Client: The site pairs a largely nonpolar patch with a region rich in arginine. How does a small helical binder serve both kinds of chemistry?

The target, from a Micromonosporaceae LuxR family transcriptional regulator: MTGAEPLAGPPAVRWIVASMGECAVALTGLERGGYHPARGFSAVGPVRPVVLRYGPVVDSRGADLVLRIAARGGSVLAVLDPAGTLGRSLAVALRRCGPVRLGVDRGGQPVPGAGQPAVEDSRVLDRLVPEQRALLNRLANGETIAAAAAAEFLSLRTANRRIAQVRHLLGVHTTRDAVRIYLRQRPPGDG

The starting binder, 64 residues long: SEEVLENFLENFERLLKKAYLMVKHFSPEETLSYVSKEFKKIVEEFIEDLENEAEEELEEGGGQ

Consultant: Its first helix lies on the patch, while acidic side chains on its second meet the arginines. Every structure here, and every verdict on binding, is computed rather than measured. Each mutant is compared with the best design so far, called the reference.

Client: Take H25Y+E30R. Binder H25 rests against target L27, P37 and Y54, hydrogen-bonding to E31 and, through a backbone contact, Y54. Binder E30 touches target M20 and forms a salt bridge with R39.

Consultant: This mutant is far less likely to bind, by the model, and has no reliable pose. Arginine facing target R39 could turn attraction into repulsion, though the pair alone cannot assign blame.

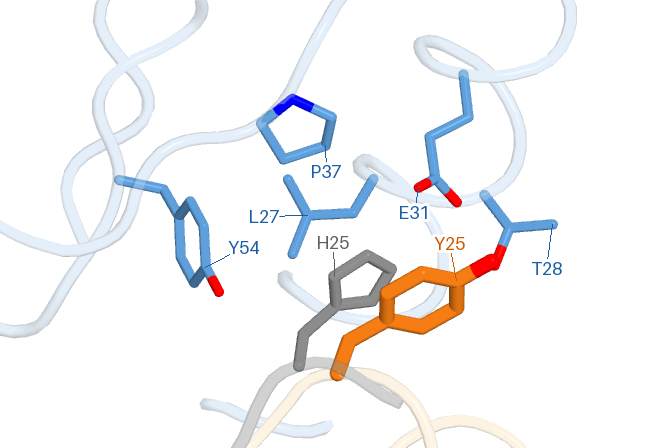
H25Y overlaid on the earlier pose near target L27, E31, P37 and Y54, with the old side chain gray, the new one orange and target residues blue. The close-ups each come from a single predicted structure, whose polar contacts are dashed; the text follows the consensus of the predictions, so the two can differ.

Client: And H25Y alone, at that same contact with target L27, E31, P37 and Y54?

Consultant: It is predicted to improve binding and becomes the reference. Tyrosine keeps histidine's contacts and also reaches target A24, which binder F26 gives up. The larger ring probably fills this hollow better. That also implicates E30R in the previous loss.

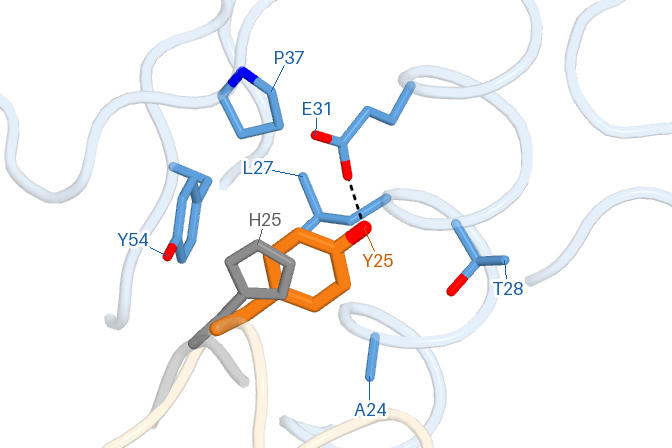
H25Y among target A24, L27, E31, P37 and Y54.

Client: What about P28G? This proline, early in the binder's second helix, makes no lasting target contact.

Consultant: A large predicted loss, with no dependable pose. Proline restricts the backbone and glycine frees it, so the turn between the helices may loosen.

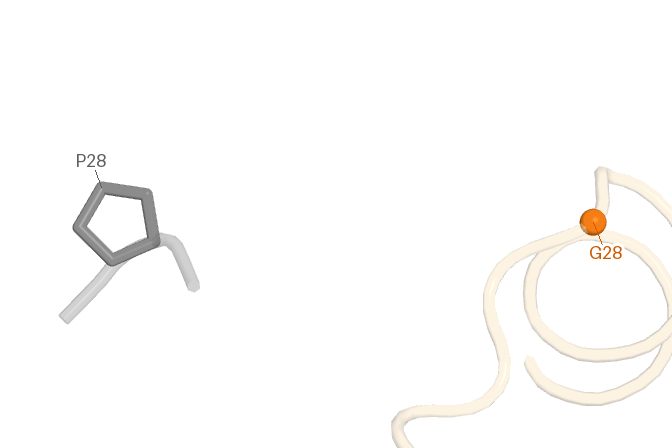
P28G overlaid on the earlier pose, with no target residue close enough to draw.

Client: Consider I42L+E56Q. Binder I42 grazes target H173. Binder E56 touches target L156, forms a salt bridge with R157 and hydrogen-bonds to N160.

Consultant: Predicted binding is essentially unchanged, so the reference stays. L42 settles against H173, and Q56 keeps the same neighbors without the salt bridge. Either that bridge matters little or the mutations offset each other.

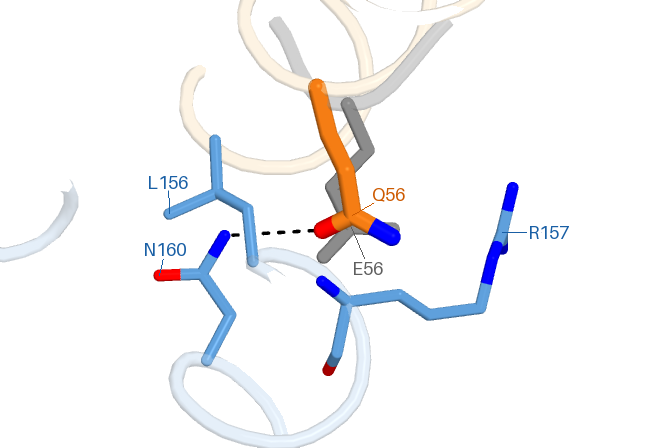
E56Q beside target L156, R157 and N160.

Client: How about K24R+Y25F? Both binder residues engage target E31, K24 by a salt bridge and Y25 by a hydrogen bond from its hollow.

Consultant: The two designs are about level by the score. R24 retains the bridge, while F25 keeps the ring contacts but loses the bond to E31. Binder E56 also loses its bridge to target R157. The ring seems more important than its hydroxyl, although R24 could be compensating.

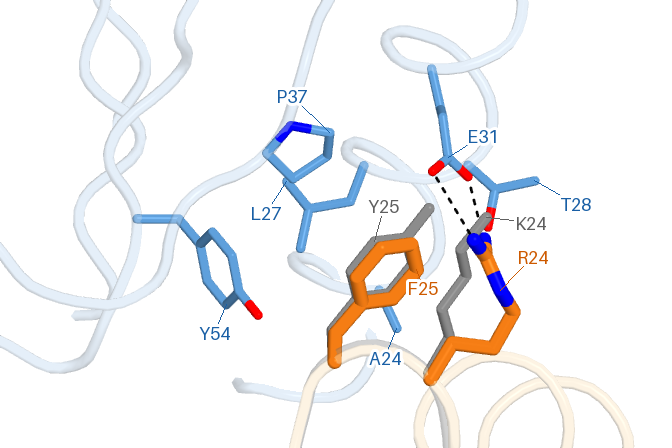
K24R+Y25F near target A24, L27, E31, P37 and Y54.

Client: Next is M22F+Y34S. Binder M22 lies over target M20, G21 and A24, and binder Y34 over target S19 and G21.

Consultant: It badly underperforms in silico. F22 misses A24, S34 has no persistent contact, and the binder shifts, pulling its L21 off target V25 and T28. Either mutation could be disturbing the fit around target G21.

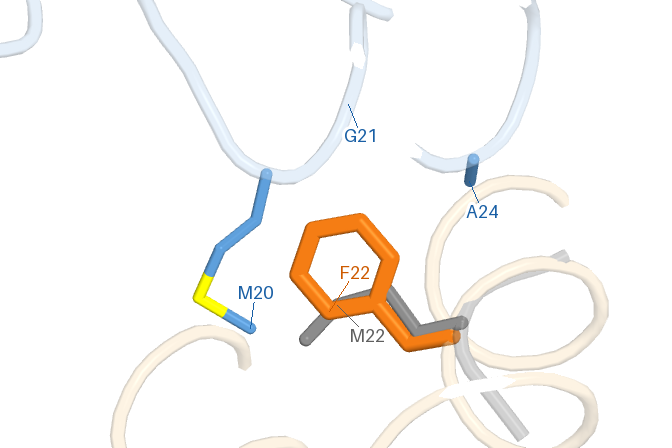
M22F near target M20, G21 and A24, with the old binder overlaid on the new pose.

Client: And Y25H+E60I? Binder Y25 occupies the hollow by target A24, and binder E60 only brushes target R157.

Consultant: That is predicted to impair binding. H25 loses A24, which binder F26 regains, and I60 makes no stable contact. Undoing the earlier tyrosine gain is the likely cause, though E60I may contribute.

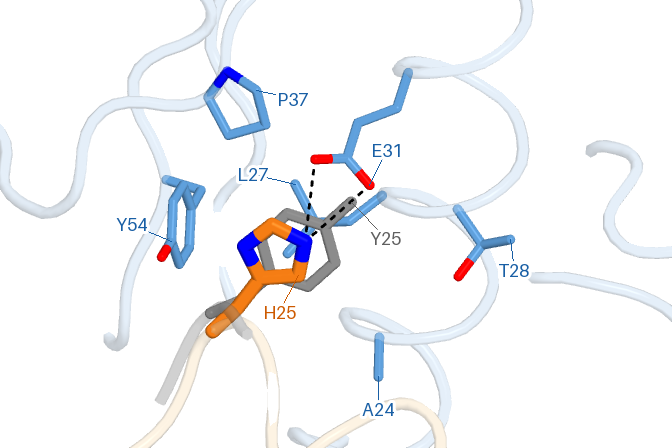
Y25H among target A24, L27, E31, P37 and Y54.

Client: What does Y34T do to the binder ring covering target S19 and G21?

Consultant: The mutant is far inferior by the score. Threonine just skims target M20, the pose moves, and binder L21 leaves target A24. New polar contacts elsewhere do not make up for it. As with serine, a short side chain probably cannot span the gap to the target.

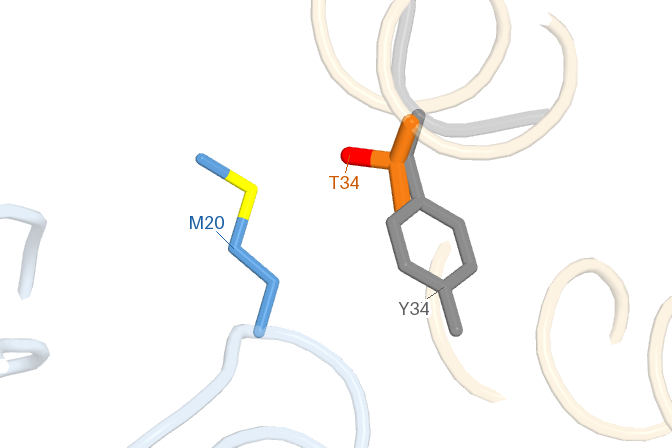
Y34T near target M20, with the old binder overlaid on the new pose.

Client: Then Y25Q, replacing the binder ring that meets target A24, L27, E31, P37 and Y54?

Consultant: The predicted loss is large. Glutamine retains only the L27 contact and the backbone hydrogen bond with Y54. A flexible amide apparently cannot replace the broad face that histidine, phenylalanine and tyrosine offer.

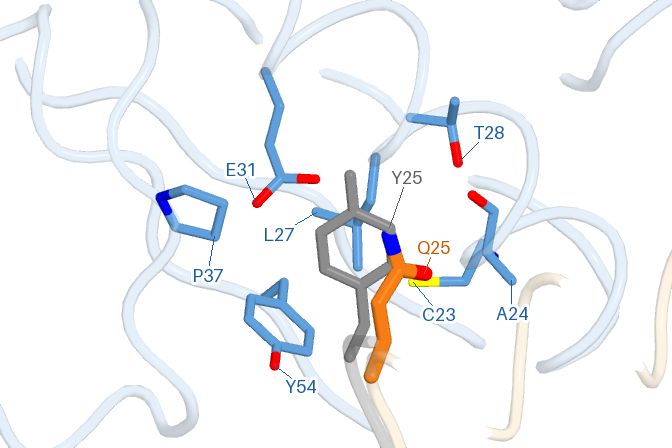
Y25Q near target A24, L27, E31, P37 and Y54.

Client: E51K reverses a charge on the binder's second helix, where the glutamate has no regular target partner.

Consultant: It performs about equally in silico and is not kept. Lysine finds no partner either. The pose shifts, with target H173 trading contacts on the second helix for contacts on the first, suggesting that this region allows several comparable arrangements.

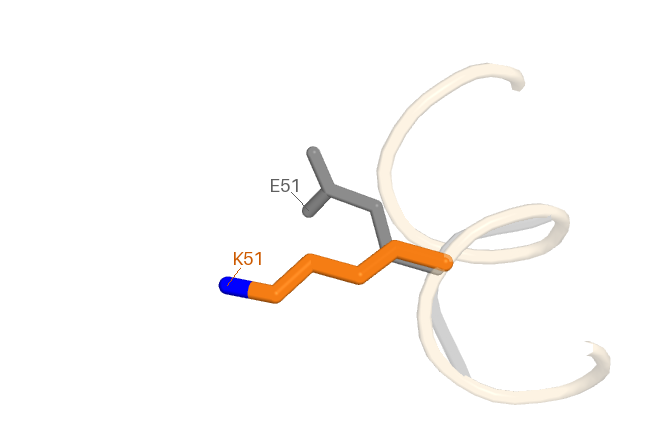
E51K with the old binder overlaid on the new pose and no target residue close enough to draw.

Client: What about E56D, shortening the binder glutamate that reaches target L156, R157 and N160?

Consultant: There is no clear predicted gain or loss. Aspartate lets go of those residues, and binder E48 loses its bridge to target R167. Together with the glutamine mutant, this suggests that position 56 contributes little.

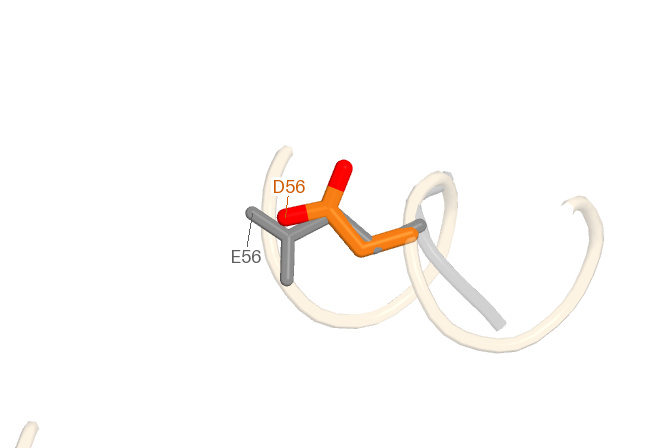
E56D with the old binder overlaid on the new pose and no target residue close enough to draw.

Client: And M22F by itself, where the binder methionine covers target M20, G21 and A24?

Consultant: Binding is much less likely, by the model. F22 again misses A24, binder K18 leaves target G21, and binder L21 leaves target A24 and V25. Glycine and alanine allow close approach, so a rigid ring may prop the helix away where methionine can bend to fit.

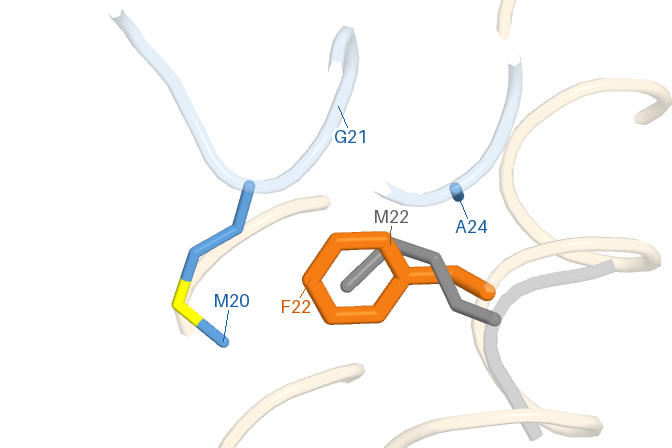
M22F beside target M20, G21 and A24.

Client: Now K18E+D49E. Binder K18 touches target G21, and binder D49 forms a salt bridge with target R167.

Consultant: This pair outperforms the reference in silico and replaces it. E18 still touches G21, while E49 has no lasting contact. Binder Y34 gains a hydrogen bond to target S19 and binder E3 reaches target N160, as the second helix loses contacts with target H173. The contacts offer no clear explanation, and neither mutation can be credited alone.

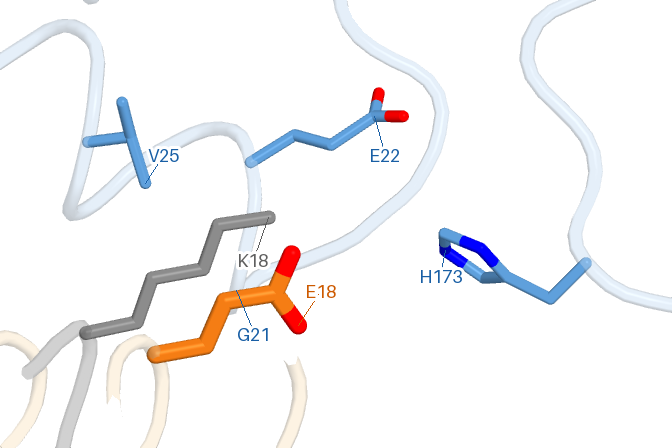
K18E near target G21, E22, V25 and H173.

Client: How does K17P fare? That lysine, in the binder's first helix, scarcely reaches target R106.

Consultant: It is predicted to impair binding severely. Proline makes no stable contact, the pose shifts, and binder E3 leaves target N160. Lacking a backbone amide hydrogen, proline probably distorts the helix carrying binder L21, M22 and Y25.

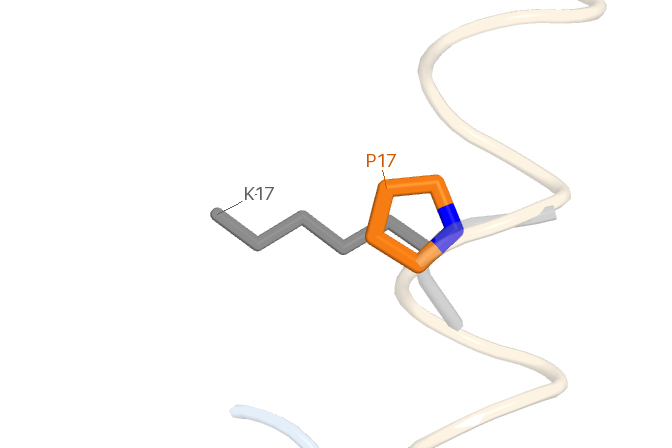
K17P with the old binder overlaid on the new pose and no target residue close enough to draw.

Client: And E45D? In the current reference, binder E45 hydrogen-bonds to target T175.

Consultant: The mutant is about as likely to bind, by the model, and the reference stands. D45 bonds to neighboring target T174 instead, while binder E3 loses target N160. One threonine partner seems to serve as well as the other.

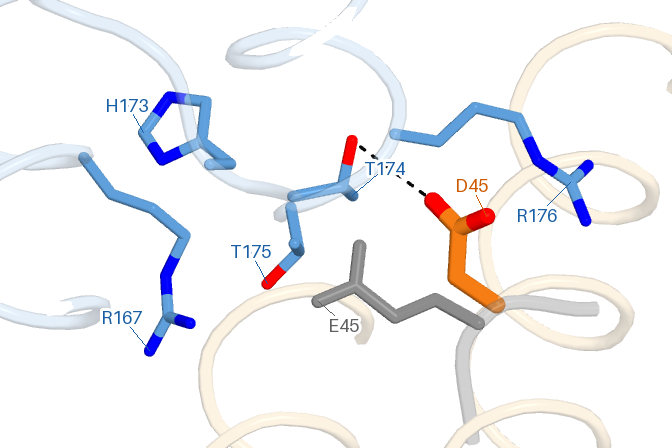
E45D near target R167, H173, T174, T175 and R176.

Client: What of Y25H+E49S? Binder Y25 sits against target A24 and the rest of its hollow, while binder E49 has no consistent partner.

Consultant: The result is a predicted loss. H25 keeps its hydrogen bonds but no longer nestles against A24 or Y54, and S49 has no partner either. Poorer filling of the hollow would fit both histidine reversions, though E49S is not examined alone.

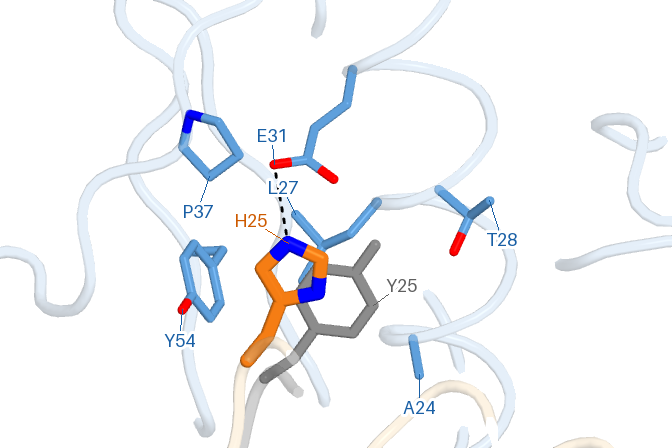
Y25H beside target A24, L27, E31, P37 and Y54.

Client: Which design comes out best overall?

Consultant: It is K18E+H25Y+D49E, far superior to the start by the score, with a confidently modelled interface.

Its sequence: SEEVLENFLENFERLLKEAYLMVKYFSPEETLSYVSKEFKKIVEEFIEELENEAEEELEEGGGQ

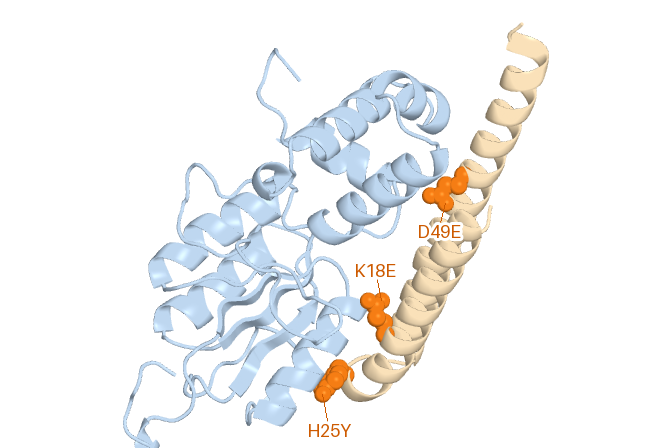
The final complex, with the target pale blue, the binder pale orange and the side chains of K18E+H25Y+D49E as orange spheres.

Client: So what does this target want from a binder?

Consultant: The predictions favor a close fit on the nonpolar patch. Binder position 25 wants an aromatic ring, with tyrosine preferred to histidine, among target A24, L27, P37 and Y54. Position 22 suits flexible methionine over target M20, G21 and A24, and position 34 suits tyrosine over target S19 and G21. Binder L21 and F26 complete this surface, though neither is varied.

At the rim, the predictions favor keeping binder E30 opposite target R39, and a positive residue at 24 pairs with target E31. Glutamates at 18 and 49 are favored as a pair, while binder positions 45, 51 and 56 appear tolerant.

The model argues against phenylalanine at 22, glutamine at 25, arginine at 30 and short side chains at 34. It also disfavors likely disturbances to the binder's backbone, whether proline at 17 or glycine in place of P28.